# Interface mutations in a minibinder against a Paraliobacillus GNAT acetyltransferase

The starting design is a 63-residue minibinder that lays a strand and a helix against its target, an acetyltransferase (GNAT) family protein from Paraliobacillus.

Target sequence: MHDIFSISKATVDEAEYLVAVQVKAFQIDVAICGEGPPGYDSVDRQVEIIKSHLYYKITDENTIIGGFYLSRLDSGKYELIRLFVDPAYQRMGIGTMVLNYIEETFNDLEILELQASDFRKDNHAFYEKRGFSKVGEVQYAKDSFSYKYQKCSIQQI

Starting binder sequence: MRYRVVREGDEWVAEDRDGFPAQSVPASLSLERLERVAEALRAAGEDELAEAFEELLRRLRSQ

Predicted starting complex, target first:
């Protein structure tokens, strides 16, 4: 079987389902930090983000099992702001599928940025294996920070 | 594959058998908060990580 998951644009009607997946996906973050990432549990905020960002859903047939969204920061520079996957679908290669989709979809992409929470150590290894380099840190709480990662497109000459 | 939790500076770090880190938490977390982390890991289907933090809790409560 080649591909059982699909990626397509999210619509505002789907915000409730995207929130439901984010609540599941970020429960560990809430336990560690006392809160999840901004807007993860707000349908109204997700509606706003769907309208203002490059927002994609990940589906298993007709079931939303994850999502991700980006913003264009500059000519050729994108930020992957959030990537979330239902915990039941972890370790099925979805992260790699999303990164490939982004690189194939945005043919002007030169730099992809993202942040990874310091406590999700396996995410650091995941991104580093895929050509991202740590370029900074962003502190967002007393005991919590994220590493900032960048990947430059290898398709440039 | 099973994890073990070790102290690394200001963190508790769950490492796999090869020593690669998977998950950390601040060492300053109370035992109640550590228990909630283990519960959240179980709820997320991370049973091996949850087991590692439950073992840490047993050690800390017996000290």
């Amino acid at each position: 079987m080649h591909d059982i998951f699909s990626i397509s644009k999210a619509t505002v009607d789907e915000a409730e389902y995207l929130v439901a997946v984010q609540v599941k996906a970020f429960q560990i973050d809430v336990a560690i930090c006392g809160e999840g990432p901004p807007g993860y549990d707000s349908v109204d905020r997700q509606v706003e983000i769907i309208k203002s960002h490059l927002y994609y859903k990940i589906t298993d047939e007709n079931t939303i099992i994850g999502g991700f969204y980006l913003s264009r920061l500059d000519s050729g520079k994108y930020e992957l702001i959030r990537l979330f996957v239902d915990p039941a679908y972890q370790r099925m290669g979805i992260g790699t599928m999303v990164l490939n989709y982004i690189e194939e979809t945005f043919n002007d992409l030169e730099i992809l940025e993202l942040q990874a929470s310091d406590f999700r150590k396996d995410n650091h290894a995941f991104y580093e294996k895929r050509g991202f380099s740590k370029v900074g840190e962003v502190q967002y709480a007393k005991d919590s920070f994220s590493y900032k990662y960048q990947k430059c497109s290898i398709q440039q000459i | 594959m099973r994890y073990r939790v070790v102290r690394e500076g200001d963190e508790w770090v769950a490492e796999d058998r090869d020593g690669f880190p998977a998950q950390s938490v601040p060492a300053s977390l109370s035992l109640e908060r550590l228990e909630r982390v283990a519960e959240a890991l179980r709820a997320a289907g991370e049973d091996e990580l949850a087991e590692a933090f439950e073992e840490l809790l047993r050690r800390l409560r017996s000290q």

In the binder's third strand, A22 and S24 form backbone hydrogen bonds with target F119, K121 and D122. Along its first helix, V37, A40, L41 and A44 cover a hydrophobic patch made of target I28, A31, I32 and P87. Salt bridges join binder E11 to target K121 and binder E46 to target R91. All structures and effects on binding are computed from a model's assessment of the interface, and none is measured.

## 1. A44L

Binder A44, in the first helix, rests against target I28 and P87. In the A44L mutant, predicted target binding is diminished.

Leucine reaches the same partners, while binder V37 loses its contact with target I32. The longer side chain may shift the helix on the hydrophobic patch. The starting design remains the incumbent, the best design so far.

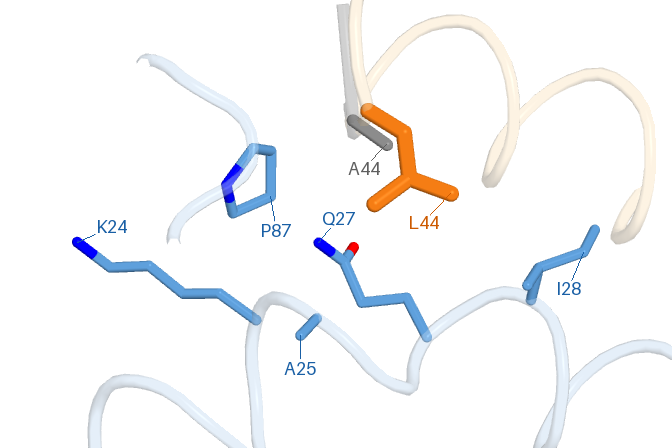
A44L near target Q27, I28 and P87, with the old side chain in gray, the new one in orange and target residues in blue. Each close-up shows one of several predicted models, with close polar atoms joined by dashes; the text follows the consensus of the predictions, so the two can differ.

## 2. P21D

Binder P21 lies in the loop before the third strand and contacts target K121. Should P21D be made, recognition of the target is predicted to deteriorate sharply.

The binder can no longer be placed reliably on the target. Although aspartate could in principle pair with lysine, proline's nonpolar ring or restrained backbone may matter more here.

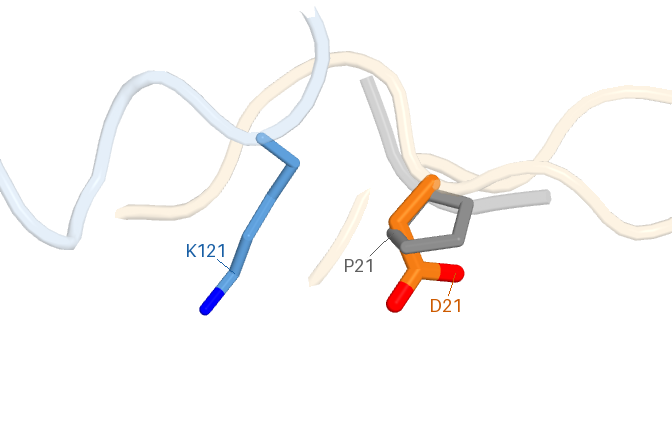
P21D beside target K121.

## 3. Q23F and R33W

Binder Q23, in the third strand, hydrogen-bonds to the backbone of target F119, and binder R33, in the first helix, to that of target A31 and I32. The Q23F/R33W variant's engagement with the target is expected to fade greatly.

F23 contacts target I28, I32, F119 and R120, while W33 rests on target A31 and bonds to its backbone. New polar contacts appear elsewhere, but binder V37 leaves target I32 and binder A40 leaves target I28. The added bulk may unseat the helix, though this step cannot apportion the loss.

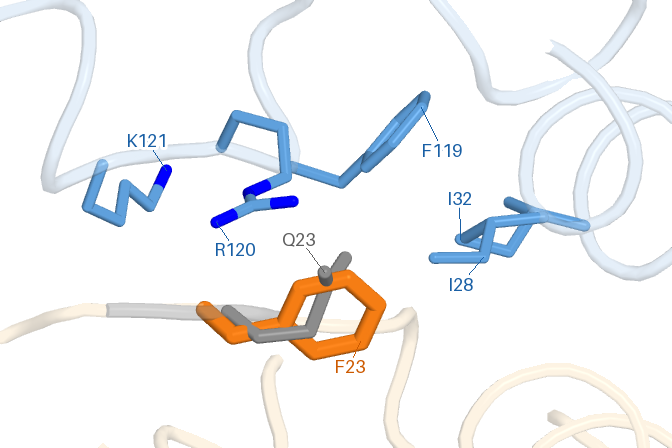
Q23F among target I28, I32, F119 and R120.

## 4. S24A and A44V

This step combines S24A and A44V. Binder S24 pairs with the backbone of target F119 and touches target K121, while binder A44 meets target I28 and P87. Together the mutations help predicted binding.

A24 keeps the serine's contacts and also settles against target F119, as does binder P26. V44 adds target Q27 to its partners. Modest gains in nonpolar contact plausibly explain the result, but neither mutation can be credited alone. Both enter the incumbent.

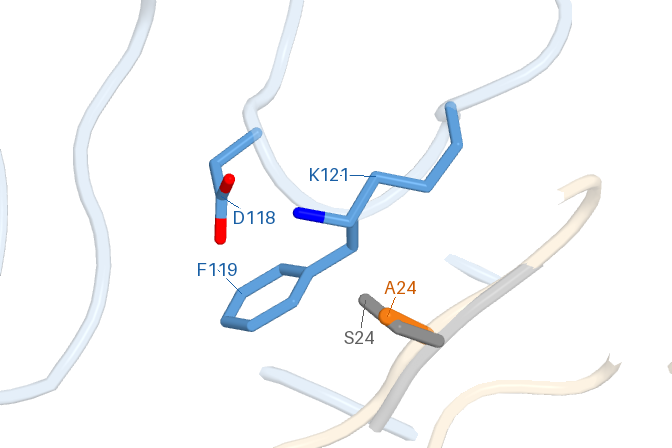
S24A with target D118, F119 and K121.

## 5. E15L and E46L

Binder E15, in the second strand, has no persistent target contact, whereas loop residue E46 forms a salt bridge with target R91. With E15L and E46L, the binder's modelled hold on the target loosens considerably.

L15 still lacks a partner, and L46 only grazes target I28 and Q90. The lost salt bridge is a likely cause, although an indirect effect of E15L cannot be excluded.

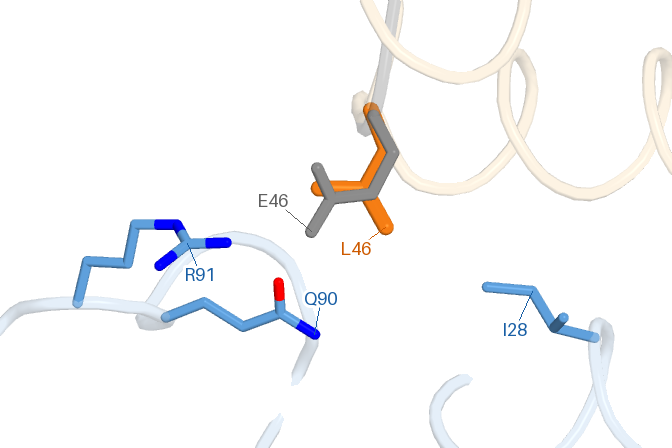
E46L with target I28, Q90 and R91.

## 6. P21Y

P21Y puts an aromatic ring in place of the binder's loop proline, which leans on target K121. Against the incumbent, it loses heavily on predicted binding.

As with aspartate, no dependable bound arrangement emerges. That such different side chains fare alike suggests that proline itself matters, perhaps by shaping the entry into the third strand.

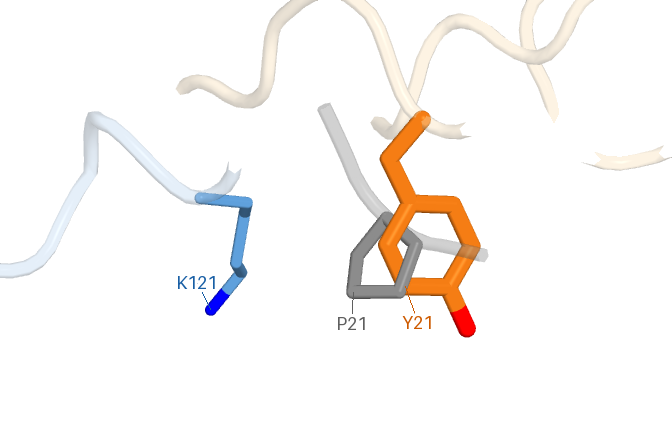
P21Y beside target K121.

## 7. A24W

Binder A24 pairs with the backbone of target F119 and nestles against that residue and target K121. In the A24W mutant, computed target binding is greatly diminished.

Tryptophan contacts target K121 and D122 but gives up F119. Binder A22 and Q23 also lose their hydrogen bonds to the target backbone. The indole probably takes up too much room for the strand to stay paired.

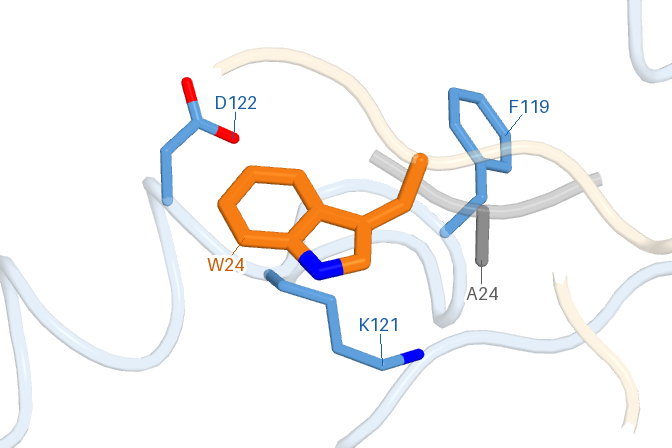
A24W with target F119, K121 and D122.

## 8. A22N

Binder A22, in the third strand, makes backbone hydrogen bonds with target K121 and D122. Should A22N be made, recognition of the target is expected to improve.

N22 keeps the bond to target K121 and trades the one to target D122 for packing against that residue. Binder V13 now reaches target K121 as well. A somewhat larger polar side chain may fit this charged surface better. A22N joins S24A and A44V in the incumbent.

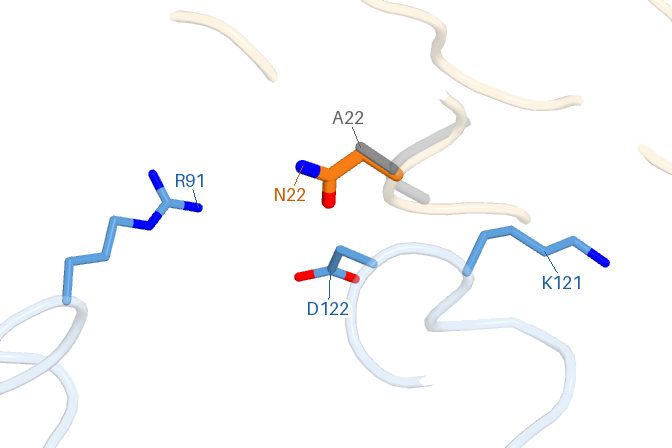
A22N with target R91, K121 and D122.

## 9. L29F

Binder L29, in the loop between the third strand and the first helix, only brushes target I32. The L29F variant's predicted engagement with the target fades.

Phenylalanine makes fuller contact with target I32, but binder P26 and V37 lose theirs, and the hydrogen bond from binder R33 moves from target A31 to I32. The ring seems to displace neighbours that already cover this spot.

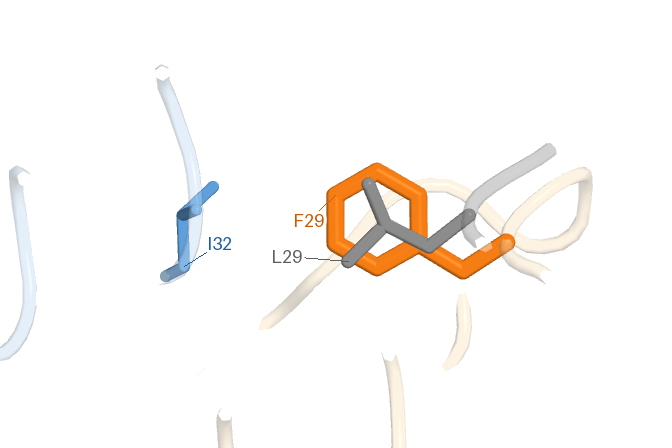
L29F beside target I32.

## 10. D18E

D18E lengthens an acidic binder loop residue that has no lasting contact with the target. It leaves predicted binding about the same.

Glutamate likewise finds no steady partner, as might be expected of a conservative change outside the interface. The incumbent keeps D18.

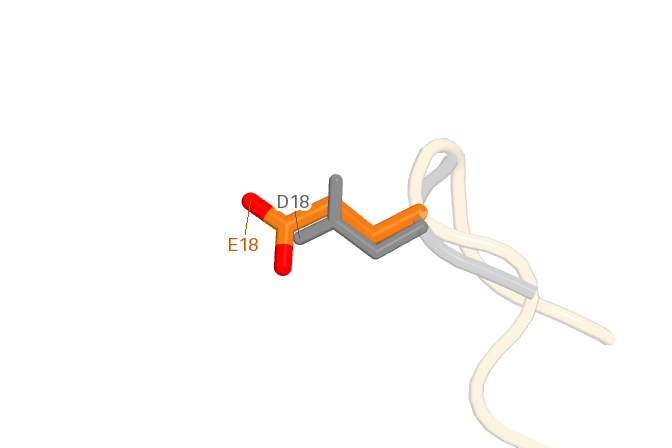
D18E, with no target residue near enough to be drawn.

## 11. Q23I

In the incumbent, binder Q23 makes only light contact with target I28, I32, F119 and R120. With Q23I, the binder's computed hold on the target loosens markedly.

Isoleucine skims target F119, R120 and K121. Binder N22 and R33 gain hydrogen bonds to the target backbone, yet binder V13, A24 and P26 lose their packing against target K121, F119 and I32, respectively. A nonpolar side chain that branches close to the backbone may change how the whole strand sits.

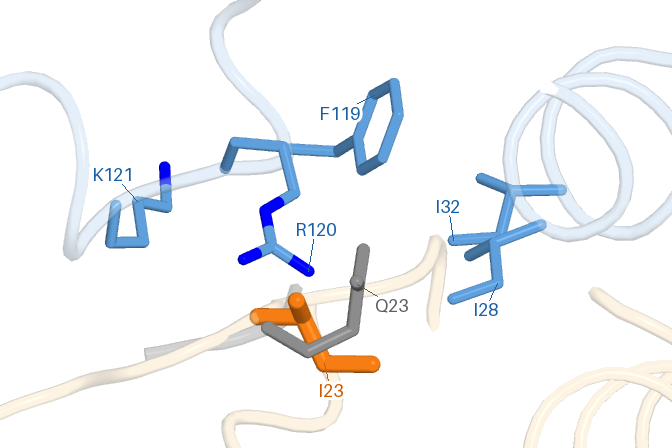
Q23I among target I28, I32, F119, R120 and K121.

## 12. A43N

Binder A43, in the first helix, lies just within reach of target Q27. Against the incumbent, A43N roughly ties on predicted binding.

Asparagine hydrogen-bonds to target Q27, and binder R33 gains a bond to the backbone of target I32. Such bonds may do little more than replace those made with water. The mutation is not carried forward.

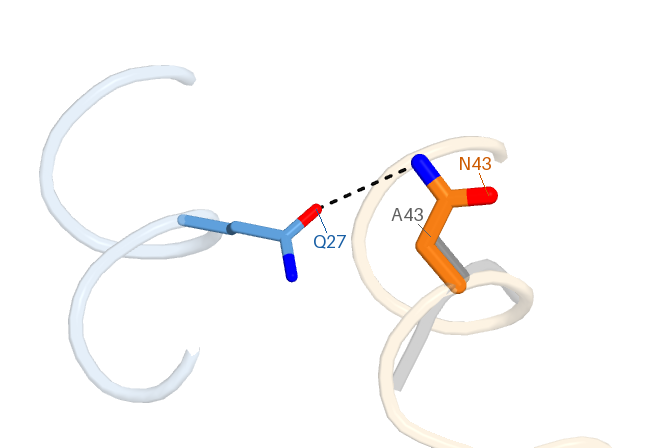
A43N beside target Q27.

## 13. E11D and P26D

Binder E11, in the second strand, forms a salt bridge with target K121 while lying near the like-charged target D118. Binder P26, in the third strand, contacts target I32 and F119. The E11D/P26D variant's engagement with the target is predicted to fall steeply.

The binder's placement becomes too uncertain to assign contacts. A shorter acid at position 11 might miss the lysine, and a charge at position 26 would face nonpolar partners, but these possible effects cannot be separated.

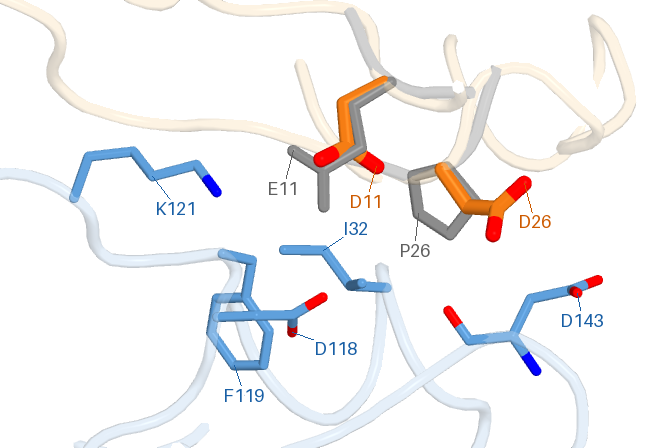
E11D and P26D with target I32, D118, F119, K121 and D143.

## 14. L29Y

L29Y places tyrosine in the binder loop, where leucine lightly touches target I32. Should it be made, modelled recognition of the target deteriorates severely.

Tyrosine lies against target I32 and bonds to its backbone. As with phenylalanine, binder P26 loses that residue, and binder R33 shifts its hydrogen bond there from target A31. Both results suggest that an aromatic ring crowds this corner.

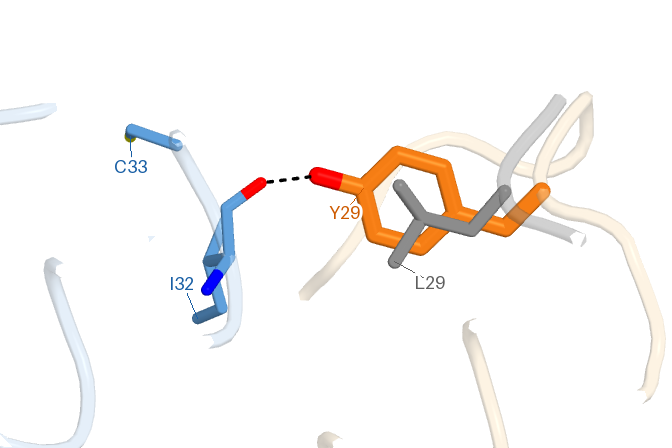
L29Y with target I32 and C33.

## 15. R33W

In the incumbent, binder R33 rests on target A31 and hydrogen-bonds to its backbone. The R33W variant's engagement with the target is expected to weaken.

Tryptophan retains the packing but here lacks the hydrogen bond. Flexible, positively charged arginine probably suits the backbone carbonyls near the end of this target helix better. R33W may therefore have contributed to the loss in step 3, although the bond to target A31 survives there.

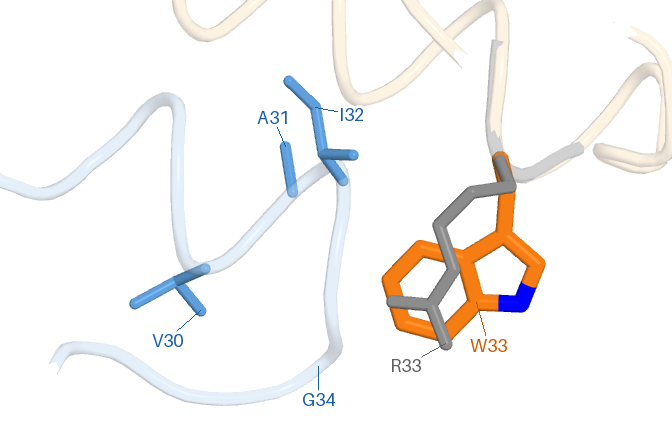
R33W with target V30, A31, I32 and G34.

## 16. A24E and L41A

Consider A24E together with L41A. Binder A24 sits against target F119 and K121, and binder L41, in the first helix, covers target I28. The pair hurts predicted binding substantially.

E24 keeps the alanine's contacts and bonds to the backbone of target K121, but brings its charge close to target D122. Binder V13 and N22 lose their contacts in that region, and A41 scarcely reaches target I28. Charge repulsion and lost hydrophobic packing could each contribute.

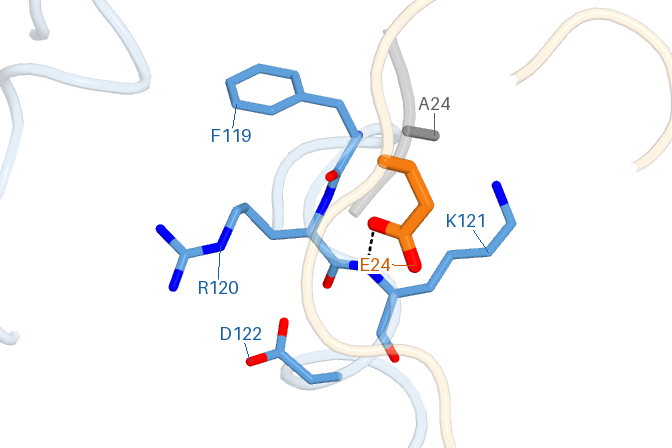
A24E with target F119, R120, K121 and D122.

## 17. Q23V

Binder Q23 sits at the fringe of target I28, I32, F119 and R120. With Q23V, the binder's predicted hold on the target becomes much looser.

Valine grazes target I32, F119 and R120. As with isoleucine, binder N22 gains a backbone bond to target D122, while binder V13, A24 and P26 each lose packing. The repeated pattern suggests that glutamine helps position the strand, though its own faint contacts do not explain so large an effect.

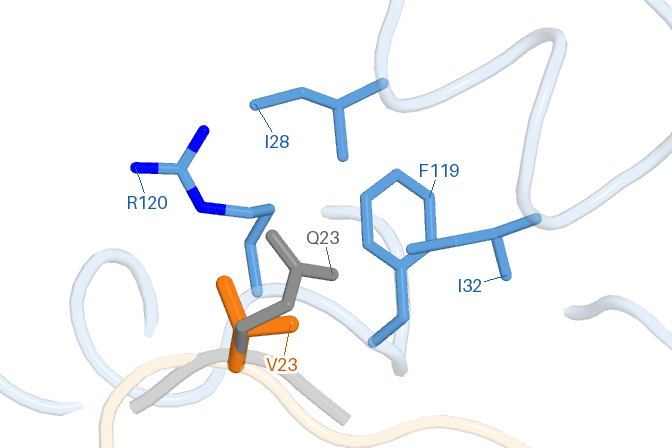
Q23V among target I28, I32, F119 and R120.

## The resulting design and what the target favors

The best design carries A22N, S24A and A44V. Its interface is modelled with confidence, and its predicted binding is far better than that of the starting design.

Final binder sequence: MRYRVVREGDEWVAEDRDGFPNQAVPASLSLERLERVAEALRAVGEDELAEAFEELLRRLRSQ

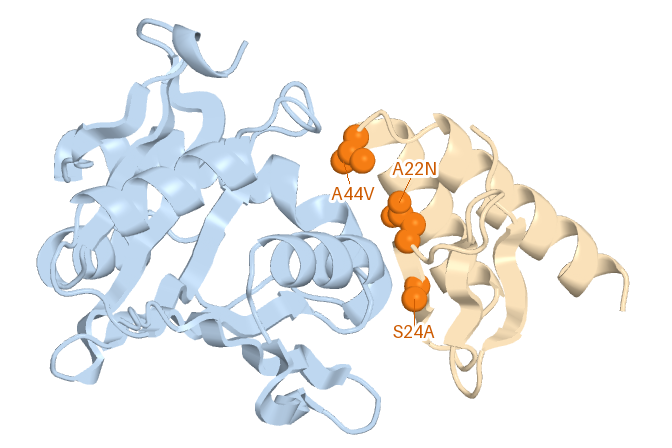
The final complex, with the target in pale blue, the binder in pale orange and the side chains changed by A22N, S24A and A44V as orange spheres.

The predictions favor a binder strand that pairs with the backbone of target F119 and K121. In and beside that strand, they prefer proline at position 21, asparagine at 22, glutamine at 23 and a small residue such as alanine at 24, with V25 and P26 covering target I32.

On the binder helix, the favored design presents small to medium aliphatic side chains, V37, A40, L41 and V44, to the patch around target I28 and I32, and R33 to the backbone of target A31. It also retains the salt bridges from binder E11 and E46 to target K121 and R91, although neither is tested alone.

The predictions disfavor replacing binder P21, placing isoleucine or valine at 23, and adding bulk as tryptophan at 24 or 33, an aromatic ring at 29 or leucine at 44. Acids at 24 and 26 are also suspect, but only on the evidence of paired mutations. Overall, they favor modest changes that keep both strand and helix seated over new contacts that displace existing ones.